Client: My target is a NifB/NifX family molybdenum-iron cluster-binding protein from Gudongella oleilytica.

Target sequence: MRIGIPAEVKDINGPVSNNFGRTQYYFIYDDSNENYEFISNDAANSQGGAGVKAAQLVVDSKAEIVITPQLGENAAAVLNAANVQIYKCEDGTLMENIKLLKDGRLTLLSSIHKGYHGH

Starting nanobody: DVQLVESGGGLVQPGGSLRLSCAASGDILRFQKLGWYRQAPGKQRELVATILGNGNTKYADSVKGRFTISRDNAKNTVYLQMNSLRPEDTAVYYCNAERPRFRGSGAEYWGQGTLVTVSS

This is the structural model for those sequences.
Amino acid sequence: MRIGIPAEVKDINGPVSNNFGRTQYYFIYDDSNENYEFISNDAANSQGGAGVKAAQLVVDSKAEIVITPQLGENAAAVLNAANVQIYKCEDGTLMENIKLLKDGRLTLLSSIHKGYHGH
Amino acid sequence: DVQLVESGGGLVQPGGSLRLSCAASGDILRFQKLGWYRQAPGKQRELVATILGNGNTKYADSVKGRFTISRDNAKNTVYLQMNSLRPEDTAVYYCNAERPRFRGSGAEYWGQGTLVTVSS
Repeated sequence: MRIGIPAEVKDINGPVSNNFGRTQYYFIYDDSNENYEFISNDAANSQGGAGVKAAQLVVDSKAEIVITPQLGENAAAVLNAANVQIYKCEDGTLMENIKLLKDGRLTLLSSIHKGYHGH
Repeated sequence: DVQLVESGGGLVQPGGSLRLSCAASGDILRFQKLGWYRQAPGKQRELVATILGNGNTKYADSVKGRFTISRDNAKNTVYLQMNSLRPEDTAVYYCNAERPRFRGSGAEYWGQGTLVTVSS
């Protein structure tokens, strides 16, 4: 199971970024071996389409789950098309949110979000 | 621990309709996948329908166009609307919920089932 989380700093004890599309890095955690990496977000300074480009980057990293505080409609469309499950983060660090997810304490972000925003 | 309780089964004539409900004891937004399975006498349990967290659905070929899975997050309930019922739909129907699978964790929950009988 591979999990992607937006991050501003390369620190597993650092905070979750509030800006999915323009964050500096994505924390990619692989639960099968407990390895991780930080990948740079090439879309962070993009003139347009940052959400789509960033979501595609996360899909290409083989993330099956995203944990994020919020998510724009365009990024959500890309993640949903790839069947990436989207969980709402809680306050805390990257690794604290990984633990909350593994303990079944996070809830899905965007099934309600997508329904409430219409198209 | 999450408990799932199915209801809505019963006896119905061919061509009839039933709506099954699966009530969860906890927040169903914790599950990435919810579903219905069925087991007819002498057969293996088979998938009927699933719904993902993003709303995407899948159906067994034998039920496409006749059955609809849905969820009501506020009621922590999953539904299976069964239309145009046939005798071969006779089975015990089971609700299923899945969390993301991690090393050393249980990820799957089952109800005890509700019987559907389609007969004249």

Where is the site?

Consultant: It spans the target strand carrying Q85 and Y87, the loop from G104 onward, and patches around N83 and D31. Numbering runs sequentially along each chain, without an antibody scheme. All structures and binding effects here are computed predictions, not measurements. Each variant is compared with the working design, the best so far.

Client: What does R30K/F31W in CDR1 do?

Consultant: Binder R30 hydrogen-bonds through its backbone to target Y87, while F31 only grazes Y87 and L108. The modelled interaction is essentially unchanged, so the working design stays. K30 rests against target T107, and W31 remains peripheral, probably wasting its larger ring.

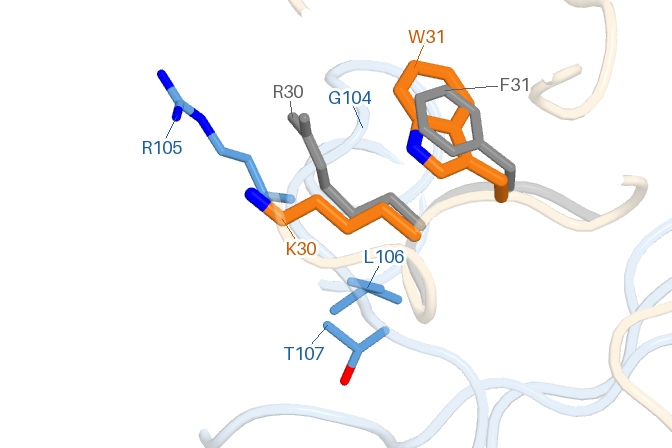
R30K/F31W near target G104 to T107, with old side chains gray, new ones orange and target residues blue. Here and below, any dashes link polar atoms that lie close in one sampled model; the text goes by what most predictions agree on, which may be fewer bonds.

Client: And N54D/P100R?

Consultant: In CDR2, N54 hydrogen-bonds to target N80 and N83; in CDR3, P100 lies against target I65 and Y87. The modelled interaction gets much weaker, with no reliable pose. Aspartate loses a hydrogen-bond donor, and arginine brings charge to a hydrophobic patch; either could be responsible.

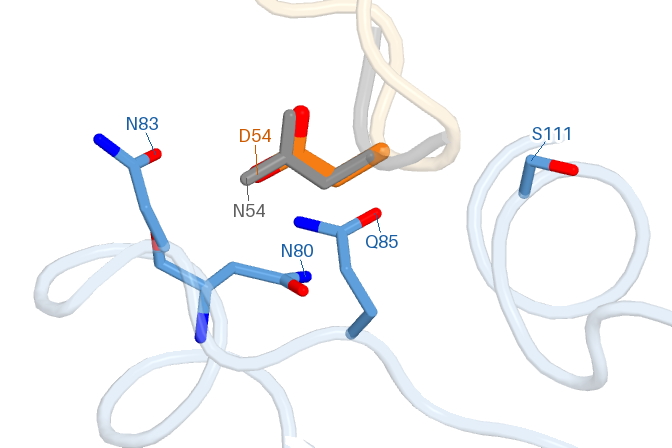
N54D overlaid on the earlier pose, near target N80, N83 and Q85.

Client: How about N54V/R99K?

Consultant: N54 bonds to target N80 and N83, and CDR3's R99 touches target G104. The modelled interaction weakens. V54 meets target I112 instead, and K99 finds no stable partner. Valine's side chain cannot hydrogen-bond, which may contribute.

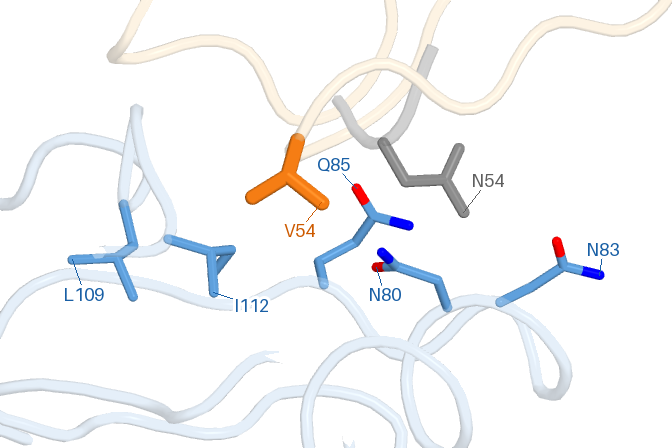
N54V near target N80, N83 and I112.

Client: What of Q32F/F102L?

Consultant: Binder Q32 touches target Q85, and F102 sits among target M1, I3, D31, L101 and K102. Here the modelled interaction is far weaker. Without a dependable pose, contacts cannot explain why.

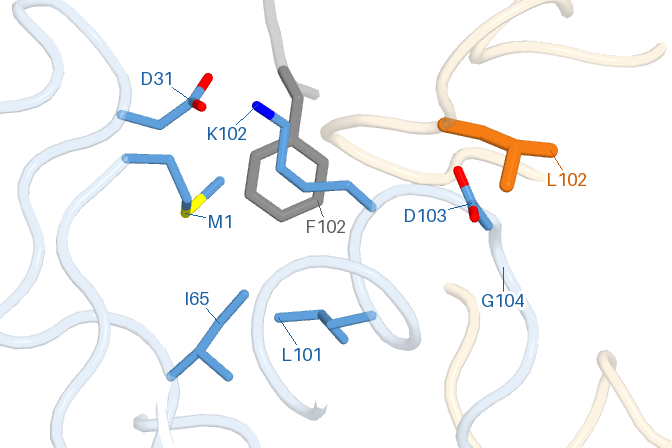
F102L overlaid on the earlier pose, near target M1, D31 and L101.

Client: Suppose we try R30Y/F31Y?

Consultant: That replaces R30, backbone-bonded to target Y87, and the marginal F31. The modelled interaction weakens sharply, leaving the placement uncertain. Since lysine and tryptophan are tolerated here, a rigid ring at 30 may fit poorly.

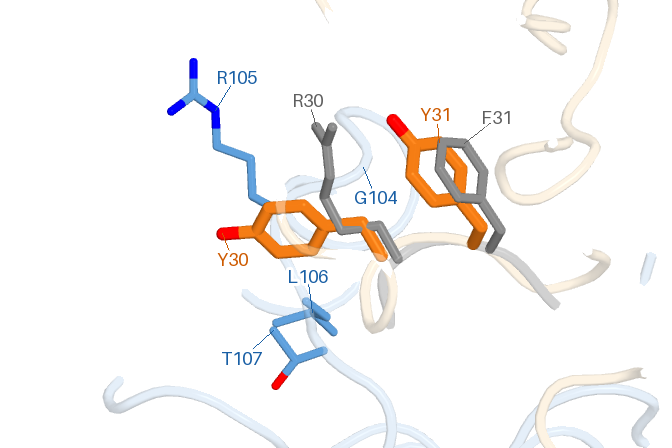
R30Y/F31Y near target G104 to T107.

Client: And D27Y/L29V, also in CDR1?

Consultant: D27 brushes target T107; L29 lies on T107 and L108, pairing backbones with the latter. The modelled interaction becomes much weaker, and no clear pose emerges. Valine branches next to the backbone and might disturb that pairing, though Y27 could also matter.

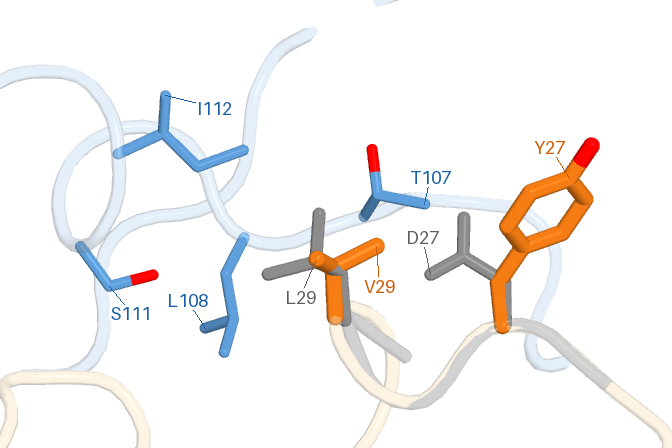
D27Y/L29V overlaid on the earlier pose, near target T107 and L108.

Client: What happens with R99Y/R103E?

Consultant: R99 touches target G104. R103 backbone-bonds to target D31, touches S32 and forms a salt bridge with E34. A much weaker modelled interaction follows, without a settled pose. Glutamate may be repelled by those acidic residues, or tyrosine may crowd G104.

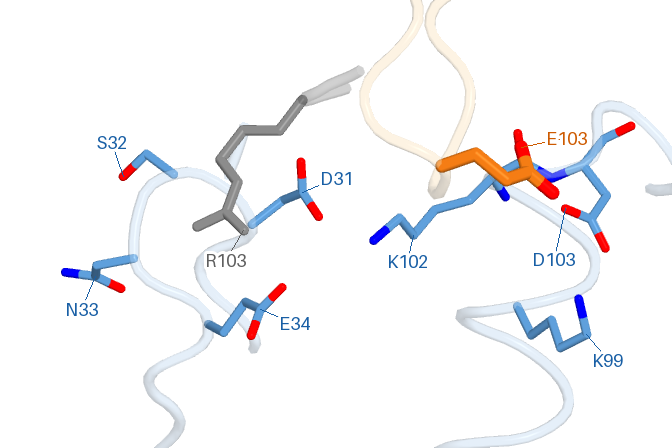
R103E overlaid on the earlier pose, near target D31, S32 and E34.

Client: How does L29M/R99L fare?

Consultant: L29 lies along target T107 and L108, and R99 against G104. The modelled interaction gets stronger, making this the working design. Both replacements keep those contacts. Binder R30 gains a bond to target G104's backbone and binder Q32 one to target Y87, although R103's salt bridge disappears. Flexible methionine and compact leucine may let the loops settle better.

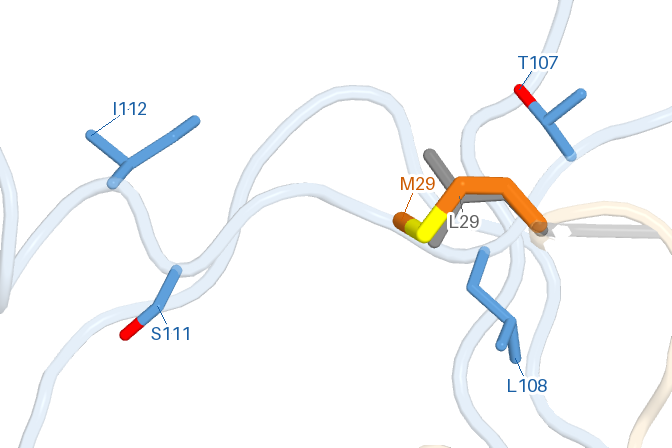
L29M near target T107 and L108.

Client: What about Q32Y/N54Y?

Consultant: Binder Q32 now backbone-bonds to target Y87, while N54 bonds to target N80 and N83. The modelled interaction strengthens, and both substitutions carry forward. Y32 keeps its bond and packs against target M1, I65 and Q85. Y54 contacts target N80, Q85, I86 and L108, hydrogen-bonding to the backbones of I86 and L109. R103's salt bridge returns. Tyrosine plausibly suits this surface by pairing a broad ring with a polar tip.

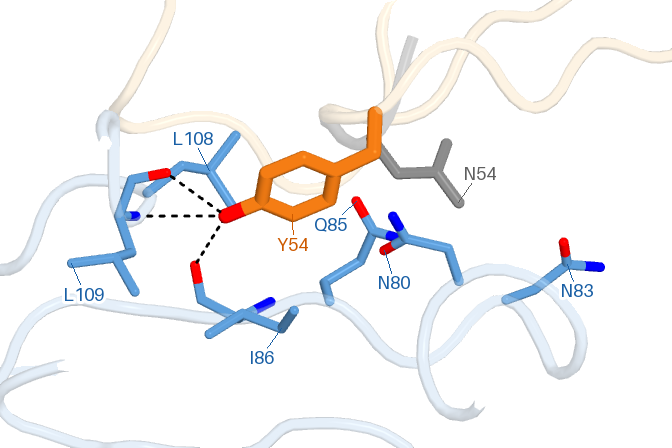
N54Y near target Q85, I86, L108 and L109.

Client: And M29L/F102L?

Consultant: M29 touches target T107, L108 and S110; F102 touches target I3, D31, L101 and K102. The modelled interaction holds about level, so neither is kept. L29 loses S110, L102 adds target M1, and binder R103 and S105 gain bonds to target K102. Losses and gains may cancel.

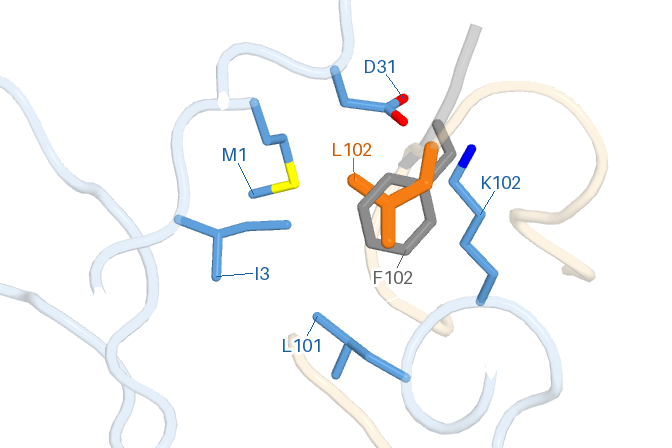
F102L near target M1, I3 and L101.

Client: What does M29I/N56F give?

Consultant: M29 pairs backbones with target L108, and CDR2's N56 hydrogen-bonds to target N80 and N83. The modelled interaction gets far weaker, with no trustworthy pose. Isoleucine branches like valine, and phenylalanine cannot make asparagine's bonds, so both are suspect.

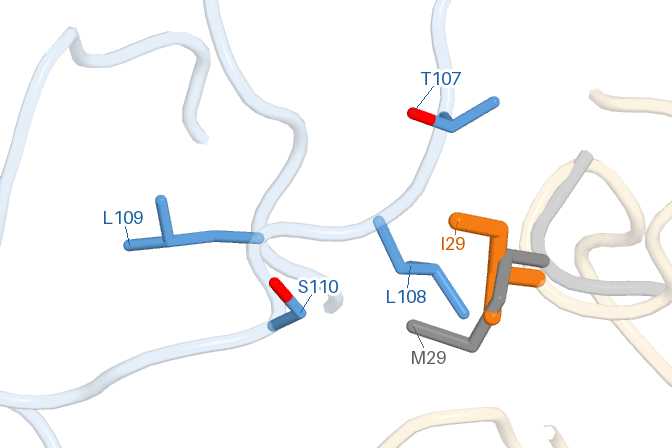
M29I overlaid on the earlier pose, near target T107 to S110.

Client: How about R30Y/Y54K?

Consultant: R30 bonds to target Y87 and G104; Y54 spans target I86 to L109's backbone. The modelled interaction is much weaker and the pose unresolved. Lysine probably cannot replace the ring's packing, but R30Y also appears in an earlier setback.

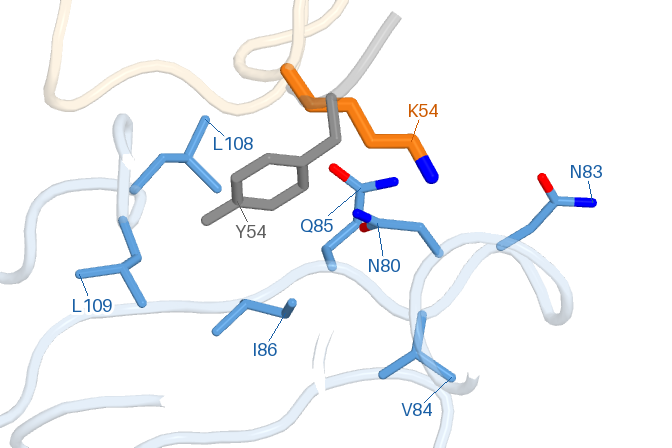
Y54K near target Q85, I86 and L108.

Client: And F102P/R103H?

Consultant: F102 nestles by target I3 and L101, while R103 engages target D31, S32 and E34. The modelled interaction weakens greatly. Neither replacement holds a lasting contact, and binder P100 loses target I65. Proline may distort CDR3 while underfilling the pocket.

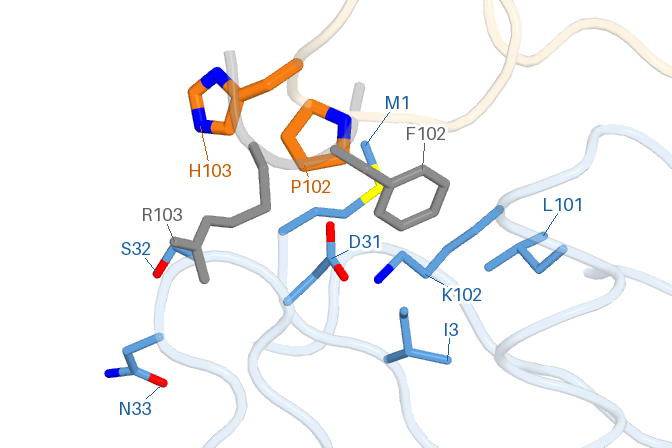
F102P/R103H near target I3, D31 and L101.

Client: What about Y54N/R103S?

Consultant: Y54 bonds to target I86 and L109, and R103 bridges to target E34. The modelled interaction gets weaker. N54 returns to target N80 and N83, and S103 bonds to target D31. These bonds apparently cannot make up for the ring and charge together.

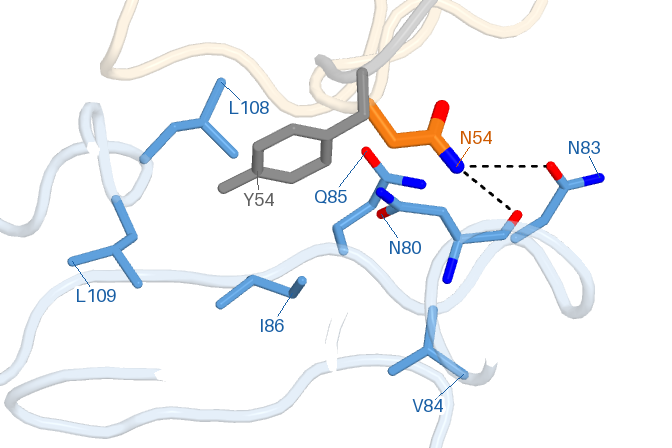
Y54N near target N80, N83 and I86.

Client: Suppose R30D/N56H?

Consultant: R30 bonds to target Y87 and G104, and N56 to target N80 and N83. The result is a far weaker modelled interaction, without a convincing pose. Aspartate cannot donate a side-chain bond to G104, and histidine may misplace asparagine's bonds.

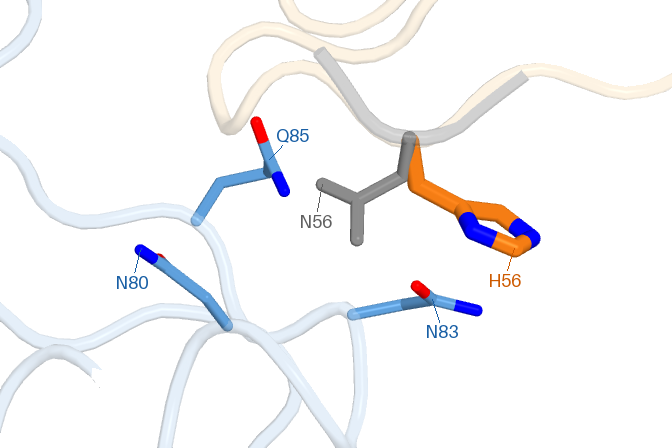
N56H overlaid on the earlier pose, near target N80, N83 and Q85.

Client: And L52F/F102L?

Consultant: CDR2's L52 rests on target N83 and Q85, and F102 sits by target I3 and L101. The modelled interaction gets stronger, giving a new working design. F52 keeps the same partners, perhaps covering their flat amides better. L102 adds target M1, and binder R103 and S105 bond to target K102, although the salt bridge goes. F102L brings no gain alongside M29L, which hints at F52 without isolating it.

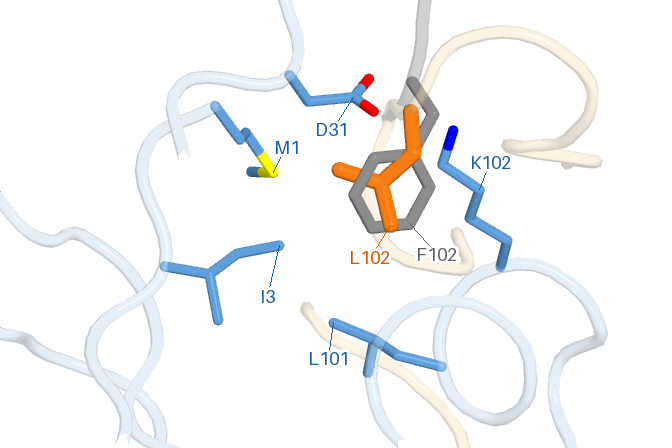
F102L near target M1, L101 and K102.

Client: What does L99Y/S105I do?

Consultant: L99 touches target G104, and CDR3's S105 hydrogen-bonds to target K102's backbone. The modelled interaction becomes much weaker. Both replacements still touch their partners and the salt bridge returns, but the bonds to K102 vanish and binder F52 loses its contacts. Added bulk may shift the nanobody.

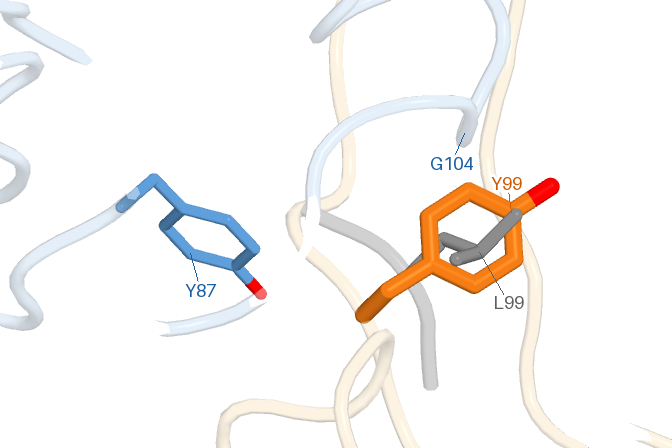
L99Y near target Y87 and G104.

Client: And P100M/L102F?

Consultant: P100 lies on target I65, Y87 and L101, with L102 in the neighbouring pocket. The modelled interaction weakens sharply, with no firm pose. Phenylalanine fits at 102 in earlier designs, so losing proline's rigidity is the likelier cause.

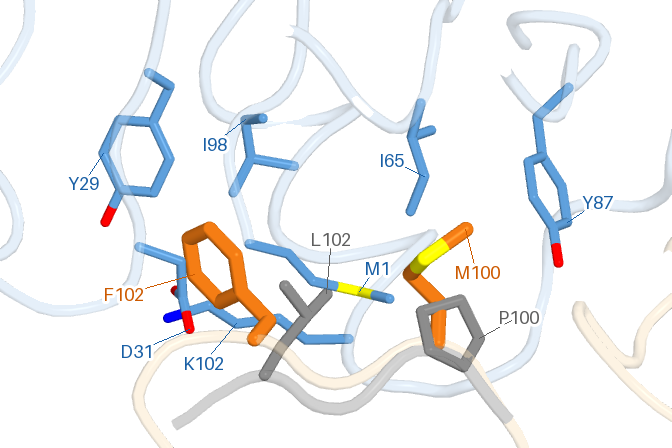
P100M/L102F overlaid on the earlier pose, near target I65, Y87 and K102.

Client: Which design comes out best?

Consultant: The one carrying L29M/Q32Y/L52F/N54Y/R99L/F102L. Its modelled interaction is far stronger than the start's, and its interface is confidently predicted.

Final sequence: DVQLVESGGGLVQPGGSLRLSCAASGDIMRFYKLGWYRQAPGKQRELVATIFGYGNTKYADSVKGRFTISRDNAKNTVYLQMNSLRPEDTAVYYCNAELPRLRGSGAEYWGQGTLVTVSS

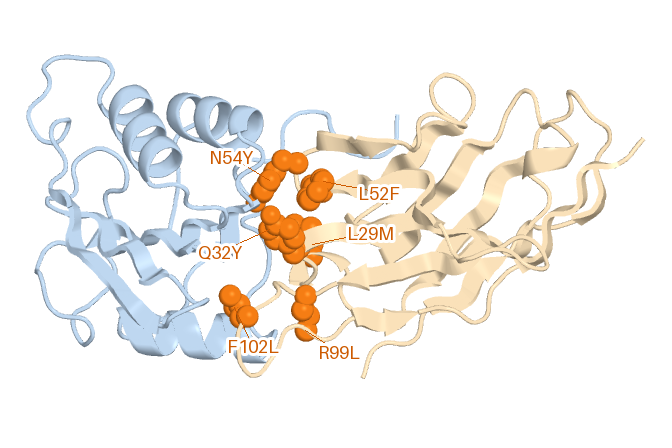
The final complex, with target pale blue, binder pale orange and changed side chains as orange spheres.

Client: So what does this target want?

Consultant: The predictions favor aromatics around the target's Q85 strand: tyrosine at binder 32 and 54, and phenylalanine at 52. Binder 29 suits methionine or leucine along target L108, while R30 and N56 supply hydrogen bonds. In CDR3, they favor leucine at 99, proline at 100, and leucine or phenylalanine at 102 by target I3 and L101, followed by R103 and a small, polar S105. The salt bridge appears dispensable.

They disfavor valine or isoleucine at 29, tyrosine at 30 or 99, acids at 30, 54 or 103, rings at 56, and replacing P100. Because the substitutions come in pairs, these preferences remain inferences.